Student: The target is a tyrosine specific protein phosphatases domain-containing protein from Eumalacostraca.

Target sequence: MEGVGHIVTLSQEKQPPAGCTERGVHCHLIDVPEFSAPTMAQVDKFIGICEWSHGTGSVVCVHCRMGLGRTGTMLACYLVKYFNKTPQKAIAQIRQLRPYSIETQEQEDAVKDYYEYIRSSLKTNKTNKQSFINRFFCT

Starting binder: QKKVKGKPSDFIAYEDKNGEVFFLVFNPEFEVSEEKLKKVLEKTKNKKLSFDEILDEANEVYRELKKQ

Modelled complex:
């Protein structure tokens, strides 16, 4: 049956209700302390869960205590990744959805860092492609 | 198929009695009827649900939106 296939909990102080696995839902914990920003590795983990869910035709449900800072930051990073939003536009869109989201400068900076992080990965791939071309012409 | 103004990037949010908020994150290629999305958002406005009710409602909403 199609629907919510994954639940992501962003705080250790909150757990999914009992019975998630009995309903066939994968439960994930990405523990981001309150008022803190997720690390780039934690954002990658969240995005990876989203990709897994989408590849199986299901949807992700994400939550934390208030749904403002931590969740808002993760959702803004999702917009950066998949909808080509700048950090400023992604943050603005999340705040239109839920006022007061992305509560701290650290959280805003994490969206900017993620934007640069994925752009740096593209530059690394370009460098590797150029290195391949050089080896080809040298042989 | 109808394109959605507001797109899947407009996440659907549910709130339980304890103030905990749950967001649905859709496949970025998911296309949704604007009319159905508006109906879903209006139905979920100001609702306080148990977790089991949130999950059941989210599953029903997903099936409705996917049928587009």
């Amino acid at each position: 049956m199609e629907g919510v296939g994954h639940i992501v909990t962003l705080s250790q102080e909150k757990q999914p209700p009992a019975g998630c696995t009995e309903r066939g839902v994968h439960c994930h914990l990405i523990d981001v302390p309150e008022f803190s920003a997720p690390t780039m590795a934690q954002v990658d983990k969240f995005i990876g869960i989203c990709e897994w869910s989408h590849g199986t035709g299901s949807v992700v449900c994400v939550h934390c205590r208030m749904g403002l800072g931590r969740t808002g930051t993760m959702l803004a990073c999702y917009l950066v990744k998949y909808f080509n939003k700048t950090p400023q536009k992604a943050i603005a869109q999340i705040r239109q959805l839920r006022p007061y989201s992305i509560e701290t400068q650290e959280q805003e900076d994490a969206v900017k860092d993620y934007y640069e992080y994925i752009r740096s990965s593209l530059k690394t791939n370009k460098t590797n492609k150029q290195s391949f071309i050089n080896r080809f012409f040298c042989t | 198929q109808k394109k959605v103004k507001g797109k899947p990037s407009d996440f659907i949010a549910y709130e339980d009695k304890n103030g905990e908020v749950f967001f649905l994150v859709f496949n970025p290629e998911f296309e949704v009827s604007e009319e159905k999305l508006k109906k879903v958002l209006e139905k979920t406005k100001n609702k306080k649900l148990s977790f089991d009710e949130i999950l059941d409602e989210a599953n029903e909403v997903y099936r409705e939106l996917k049928k587009q």

Tutor: All structures and effects on binding here are computed predictions, not measurements.

Student: The first step edits the binder's aspartate 10 to serine, aspartate 56 to glutamate and lysine 66 to glutamine. Asp10, in a loop, has no steady partner; helical Asp56 and Lys66 form salt bridges with the target's Arg23 and Glu2.

Tutor: Expected affinity is about unchanged, so the start remains the best design so far. Both bridges fade, suggesting neither is essential.

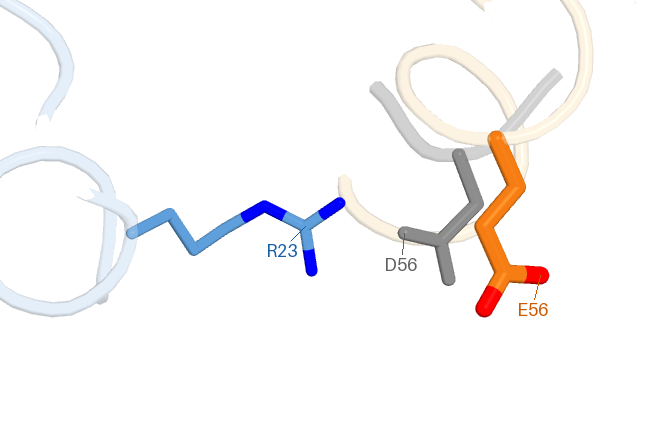
Aspartate 56 to glutamate beside target Arg23, with old side chains gray, new ones orange and target residues blue. Only one of the repeated predictions is pictured each time, with dashes for its possible hydrogen bonds; the description keeps to bonds found in a majority of the models.

Student: Next come asparagine 27 to proline and asparagine 59 to phenylalanine. Loop residue Asn27 hydrogen-bonds through its backbone to target His54; helical Asn59 bonds to target Val4's backbone.

Tutor: These are expected to enhance affinity and are carried forward. Pro27 rests against His54, Phe59 covers target Glu2 and Gly3, and binder Arg63 pairs with Glu2. A stiffer loop or broader packing could be responsible.

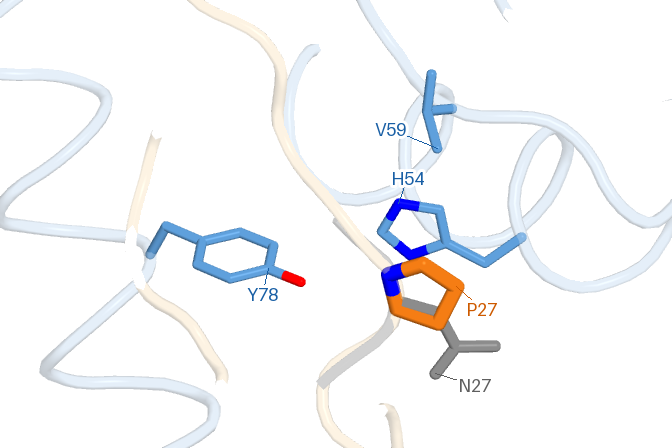
Asparagine 27 to proline, with target His54, Val59 and Tyr78.

Student: What about glutamate 20 to arginine and phenylalanine 23 to leucine, in the second strand? Glu20 binds target Lys14 and His63; Phe23 nestles among target Gly67, Thr71, Leu75, Leu97 and Arg98.

Tutor: Affinity is expected to fall. Leu23 keeps the backbone pairing with target Val62 but otherwise reaches only Thr71 and Leu75, probably underfilling the pocket. Arg20 also loses the Lys14 salt bridge.

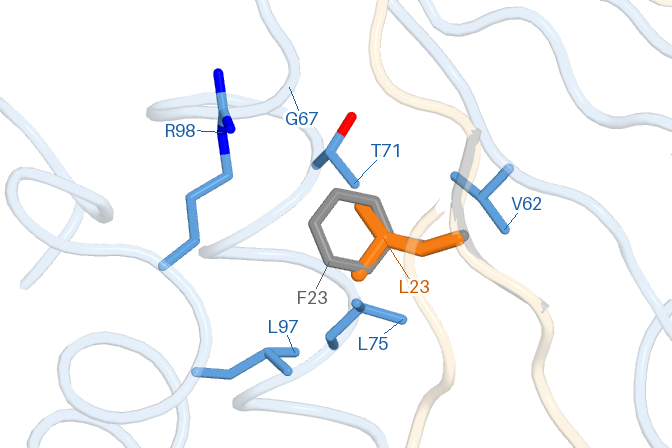
Phenylalanine 23 to leucine, with target Val62, Thr71, Leu75 and Leu97.

Student: And lysine 5 to tyrosine, phenylalanine 51 to tryptophan and alanine 58 to leucine? Loop residue Lys5 has no steady contact. In the helix, Phe51 meets target Ile7, Pro17 and Cys20, while Ala58 grazes Gly3 and Val4.

Tutor: The prediction is reduced affinity. Leu58 reaches Val4, but Trp51 trades Ile7 and Cys20 for target His63, perhaps because its larger ring fits poorly.

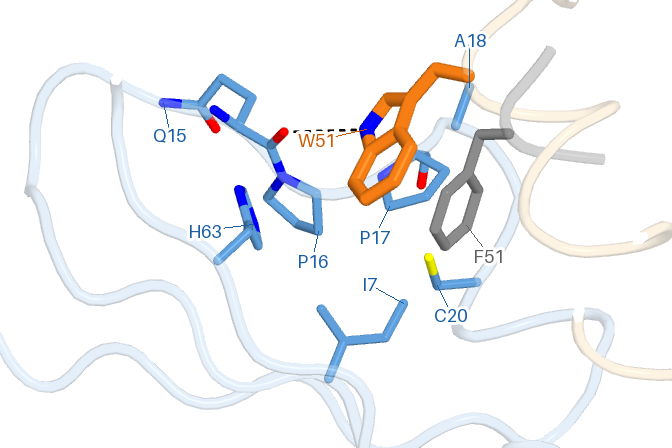
Phenylalanine 51 to tryptophan, with target Ile7, Pro17, Cys20 and His63.

Student: Now phenylalanine 11 to aspartate and glutamate 20 to tryptophan. Phe11, in the first strand, touches target Leu75, Tyr78, Leu79, Ile94 and Leu97; Glu20 pairs with Lys14.

Tutor: A large drop in affinity is expected. Asp11 only brushes Leu97, and a charge probably suits this greasy patch badly. Trp20 finds other neighbors but forfeits the salt bridge.

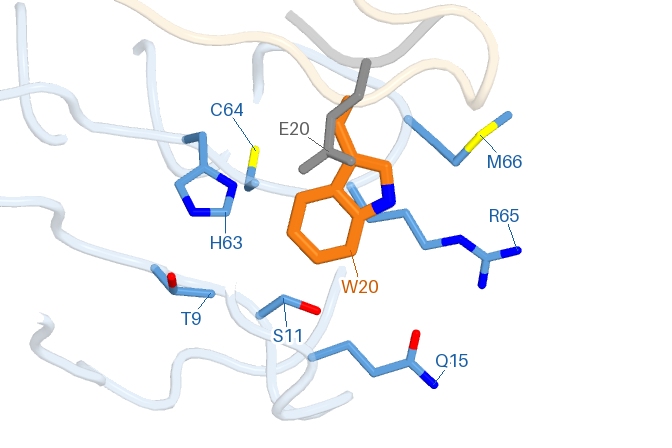
Glutamate 20 to tryptophan, with target Ser11, His63, Cys64 and Arg65.

Student: How about valine 25 to threonine and aspartate 52 to glutamate? Strand residue Val25 touches target Tyr78 and bonds through its backbone to His54 and Val60; helical Asp52 binds target Arg23.

Tutor: They are expected to reduce affinity. Thr25 adds a hydrogen bond to Val60 but loses the His54 bond, and its hydroxyl may dislike these nonpolar surroundings. Glu52 keeps the salt bridge but loses its backbone bond.

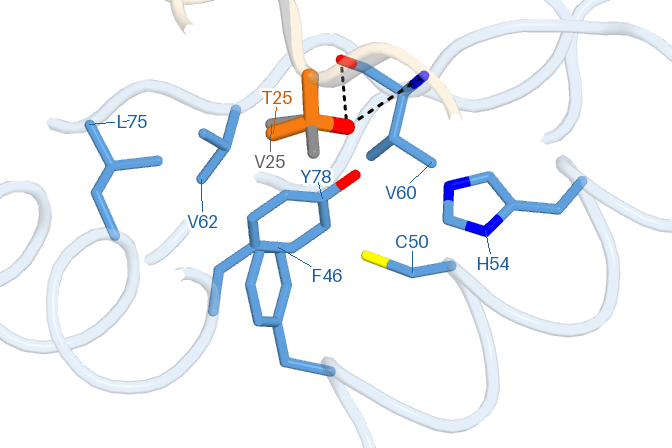
Valine 25 to threonine, with target His54, Val60 and Tyr78.

Student: Then lysine 5 to arginine, leucine 24 to phenylalanine and phenylalanine 26 to leucine? Lys5 is free, strand residue Leu24 touches target Cys61, and loop residue Phe26 meets target Val59 and Tyr78.

Tutor: Expected affinity declines. Leu26 keeps its partners and Phe24 adds target Val4 and Val59, yet contacts elsewhere slip. The bulkier ring may shift the binder.

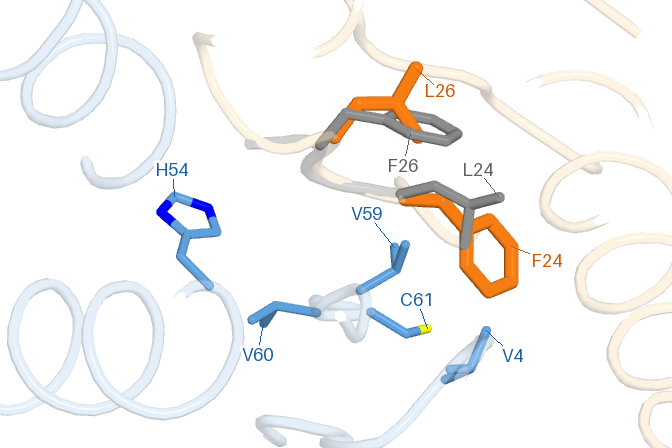
Leucine 24 to phenylalanine and phenylalanine 26 to leucine, with target Val4, Val59 and Cys61.

Student: Consider glutamate 20 to lysine and alanine 58 to methionine. Glu20 binds target Lys14 and His63; Ala58 skims Gly3 and Val4.

Tutor: This pair is expected to lower affinity. Met58 reaches target Val59 and Cys61, but Lys20 loses the salt bridge and may be repelled by the target's Lys14 and Arg65.

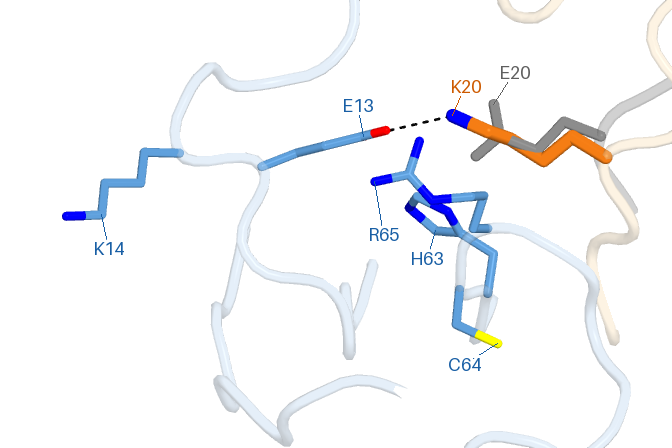
Glutamate 20 to lysine, with target Lys14, His63 and Arg65.

Student: What of proline 27 to leucine, leucine 55 to asparagine and tyrosine 62 to glutamate? Pro27 touches target His54. Along the helix, Leu55 meets target Val4 and Arg23, and Tyr62 covers Glu2, Gly3 and Val59.

Tutor: Affinity is expected to fall sharply, and the binder cannot be placed reliably. Making the helix's contact face polar is a plausible cause, though uncertain.

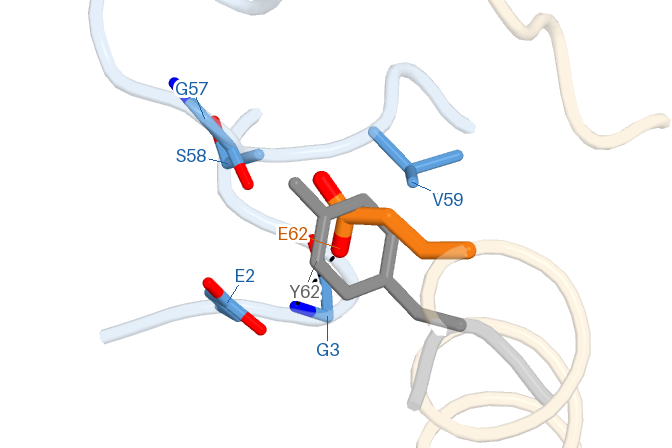
Tyrosine 62 to glutamate, with target Glu2, Gly3 and Val59.

Student: Suppose glutamate 20 to lysine comes with proline 28 to glutamate. Glu20 pairs with target Lys14; Pro28, in the loop, leans on target Tyr82 and Phe83.

Tutor: Expect much weaker affinity. Lys20 touches only His63, and Glu28 has no stable partner. Losing proline's fit against the aromatic rings probably compounds the missing bridge.

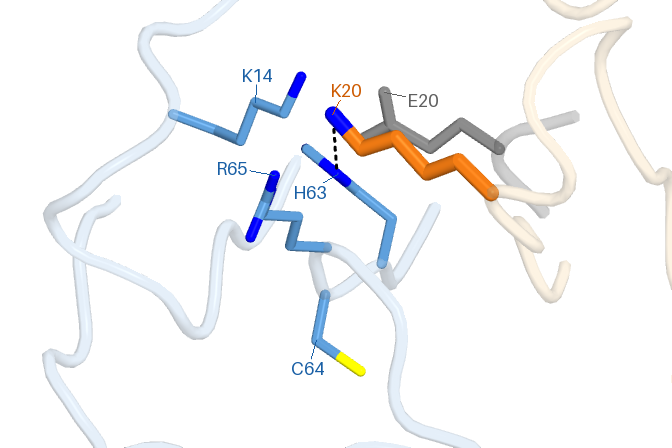
Glutamate 20 to lysine, with target Lys14, His63 and Cys64.

Student: Next are lysine 2 to tyrosine, leucine 24 to tyrosine and tyrosine 62 to histidine. Loop residue Lys2 grazes target Gln96, Leu24 touches Cys61, and Tyr62 covers Glu2, Gly3 and Val59.

Tutor: Together they are expected to reduce affinity. Tyr2 sits free, Tyr24 adds target Val4, and His62 adds a hydrogen bond to Gly3. These contacts don't explain the decline.

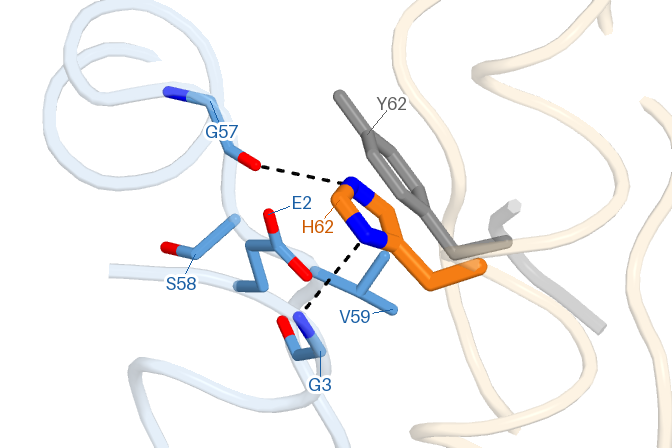
Tyrosine 62 to histidine, with target Glu2, Gly3 and Val59.

Student: And lysine 5 to arginine, phenylalanine 26 to glycine and tyrosine 62 to phenylalanine? Lys5 is free, while Phe26 and Tyr62 both touch target Val59.

Tutor: Expected affinity holds steady, and the edits are not kept. Gly26 retains the backbone bond to target Tyr78, and Phe62 still meets Val59. The ring at 26 and hydroxyl at 62 seem dispensable.

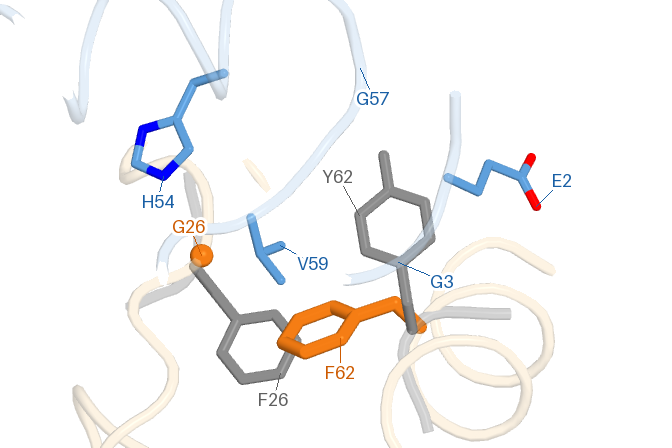
Tyrosine 62 to phenylalanine and phenylalanine 26 to glycine, with target His54 and Val59.

Student: Take leucine 24 to alanine, valine 25 to tyrosine and proline 28 to glutamate. The old residues touch target Cys61, Tyr78 and the Tyr82–Phe83 pair, respectively.

Tutor: A steep loss of affinity is expected, with no trustworthy placement. Tyr25 may crowd the strand pairing while the other edits remove nonpolar contact.

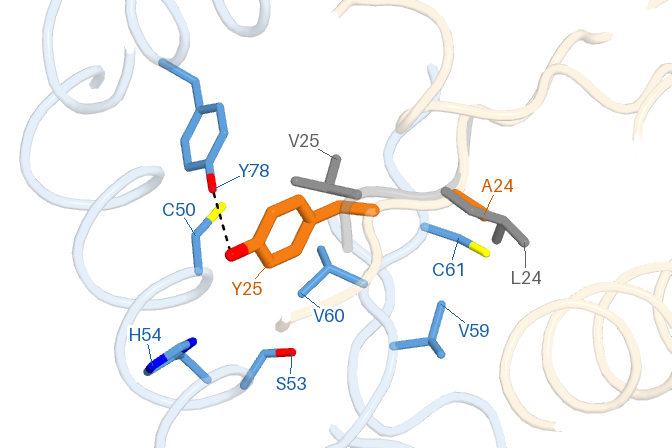
Valine 25 to tyrosine and leucine 24 to alanine, with target Val60, Cys61 and Tyr78.

Student: What if lysine 5, phenylalanine 11 and phenylalanine 23 all go to tyrosine? Lys5 is free; both rings lie against target Leu75 and Leu97.

Tutor: Little change in affinity is expected, so the best design so far stands. Tyr11 and Tyr23 keep most packing and hydrogen-bond to the backbones of target Leu75 and Gly67. The rings apparently matter more than added hydroxyls.

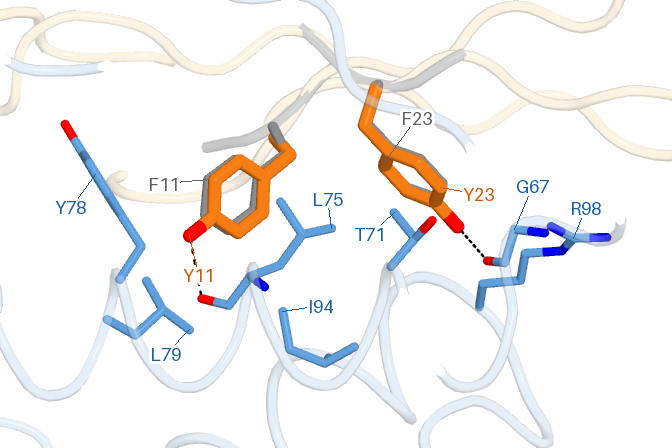
Phenylalanines 11 and 23 to tyrosine, with target Gly67, Leu75 and Tyr78.

Student: In the helix, what about phenylalanine 51 to tyrosine, tyrosine 62 to arginine and arginine 63 to glutamate? Phe51 touches target Ile7, Pro17 and Cys20; Tyr62 and Arg63 both contact Glu2.

Tutor: Lower affinity is expected. Tyr51 loses Cys20, and neither Arg62 nor Glu63 holds Glu2. Like charges may push Glu63 away.

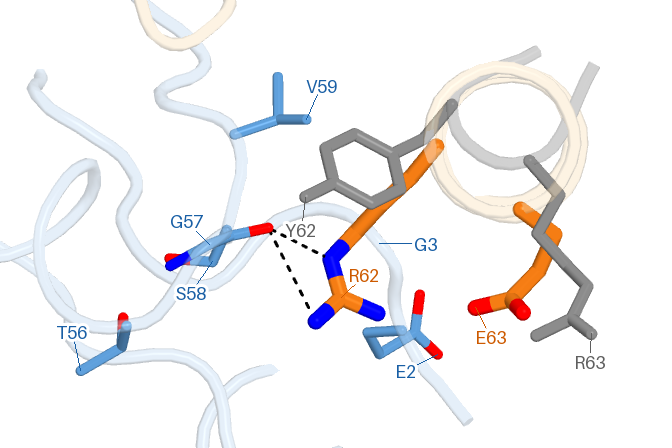
Tyrosine 62 to arginine and arginine 63 to glutamate, with target Glu2, Gly57 and Val59.

Student: Now phenylalanine 22 to isoleucine and phenylalanine 23 to histidine. Strand residue Phe22 covers target Cys61 and His63; Phe23 fills the pocket by Leu75 and Leu97.

Tutor: These are expected to weaken affinity. Ile22 loses Cys61, and His23 loses target Gly67, Leu97 and Arg98. Smaller side chains probably leave gaps.

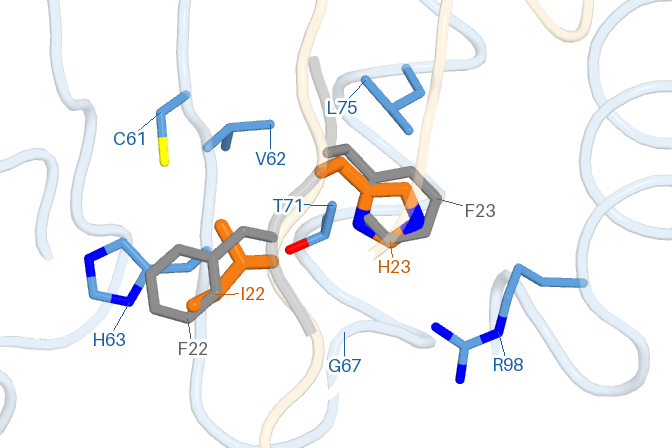
Phenylalanine 23 to histidine and phenylalanine 22 to isoleucine, with target Cys61, His63 and Leu75.

Student: How do phenylalanine 11 to leucine, phenylalanine 23 to tyrosine and leucine 24 to phenylalanine fare? Both old rings touch target Leu75 and Leu97; Leu24 meets Cys61.

Tutor: Affinity is expected to decrease. Leu11 retains only Leu75, while Phe24 again spreads onto target Val4 and Val59. Tyr23 was tolerated earlier, so suspicion falls on the other two.

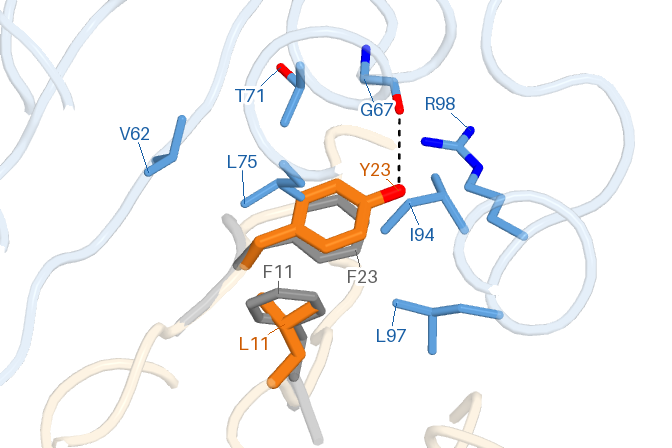
Phenylalanine 23 to tyrosine and phenylalanine 11 to leucine, with target Leu75, Ile94 and Leu97.

Student: Then aspartate 10 to histidine, phenylalanine 22 to tyrosine and valine 25 to isoleucine? Asp10 is free, Phe22 covers target Cys61 and His63, and Val25 touches Tyr78.

Tutor: Enhanced affinity is expected, making this the best design so far. His10 reaches target Phe83, Tyr22 adds Pro17, and Ile25 extends to Phe46 and Leu75. Fuller packing probably helps, though no edit is isolated.

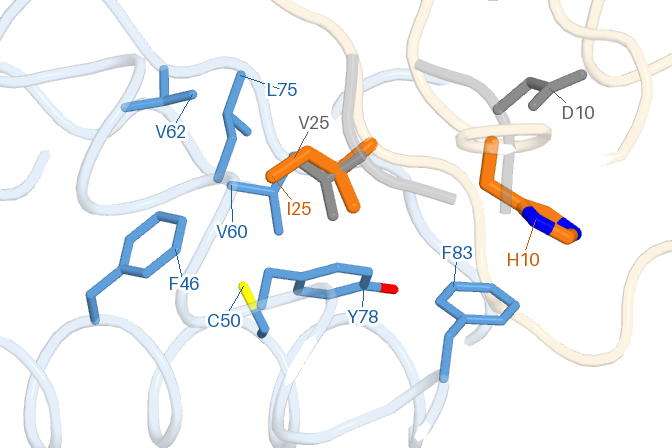
Valine 25 to isoleucine and aspartate 10 to histidine, with target Phe46, Leu75 and Phe83.

Student: And tyrosine 14 to phenylalanine, phenylalanine 26 to leucine and leucine 55 to isoleucine? Tyr14, in the first strand, has no steady partner; Phe26 touches target Val59, and Leu55 meets Val4 and Arg23.

Tutor: This step is expected to enhance affinity and is kept. Phe14 stays free, Leu26 bonds through its backbone to target Tyr78, and Ile55 swaps Val4 for Ile7. A subtly better fit is possible, but the contacts give no clear reason.

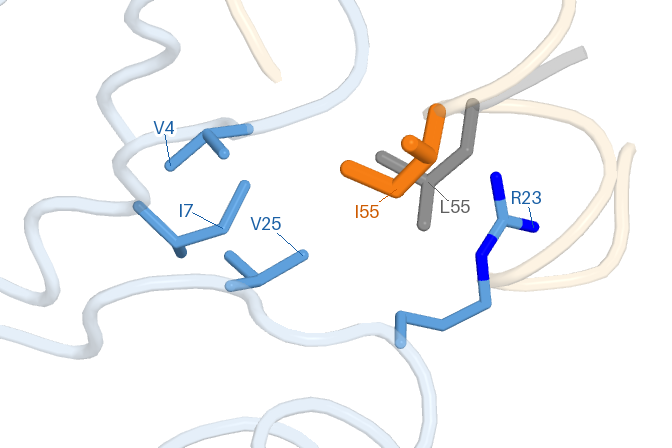
Leucine 55 to isoleucine, with target Val4, Ile7 and Arg23.

Student: Which design is best overall?

Tutor: That last one, with a confidently modelled interface and expected affinity far above the start's. It carries His10, Phe14, Tyr22, Ile25, Leu26, Pro27, Ile55 and Phe59.

Final binder: QKKVKGKPSHFIAFEDKNGEVYFLILPPEFEVSEEKLKKVLEKTKNKKLSFDEIIDEAFEVYRELKKQ

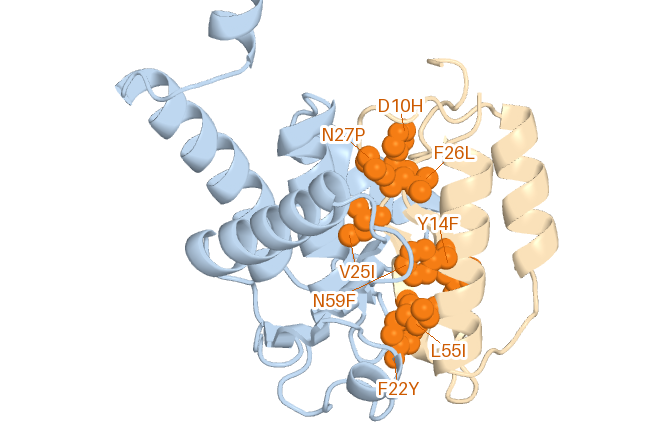
The final complex, with the target pale blue, the binder pale orange and changed side chains as orange spheres.

Student: What does this target want from a binder?

Tutor: The predictions favor a strand paired with target Val60 and Val62, with phenylalanine or tyrosine at binder positions 11 and 23 against target Leu75 and Leu97. They favor an aromatic at 22, leucine at 24, isoleucine at 25, prolines at 27 and 28, and glutamate at 20 facing target Lys14. On the helix, they favor Phe51, Ile55, Phe59 and a benzene ring at 62, with Asp52 beside target Arg23.

Since edits came in groups, individual preferences are inferences. Still, the predictions argue against shrinking the rings at 11 and 23, enlarging 24 or 51, placing positive charge at 20, or putting charges on the nonpolar contacts at 11, 28 and 62.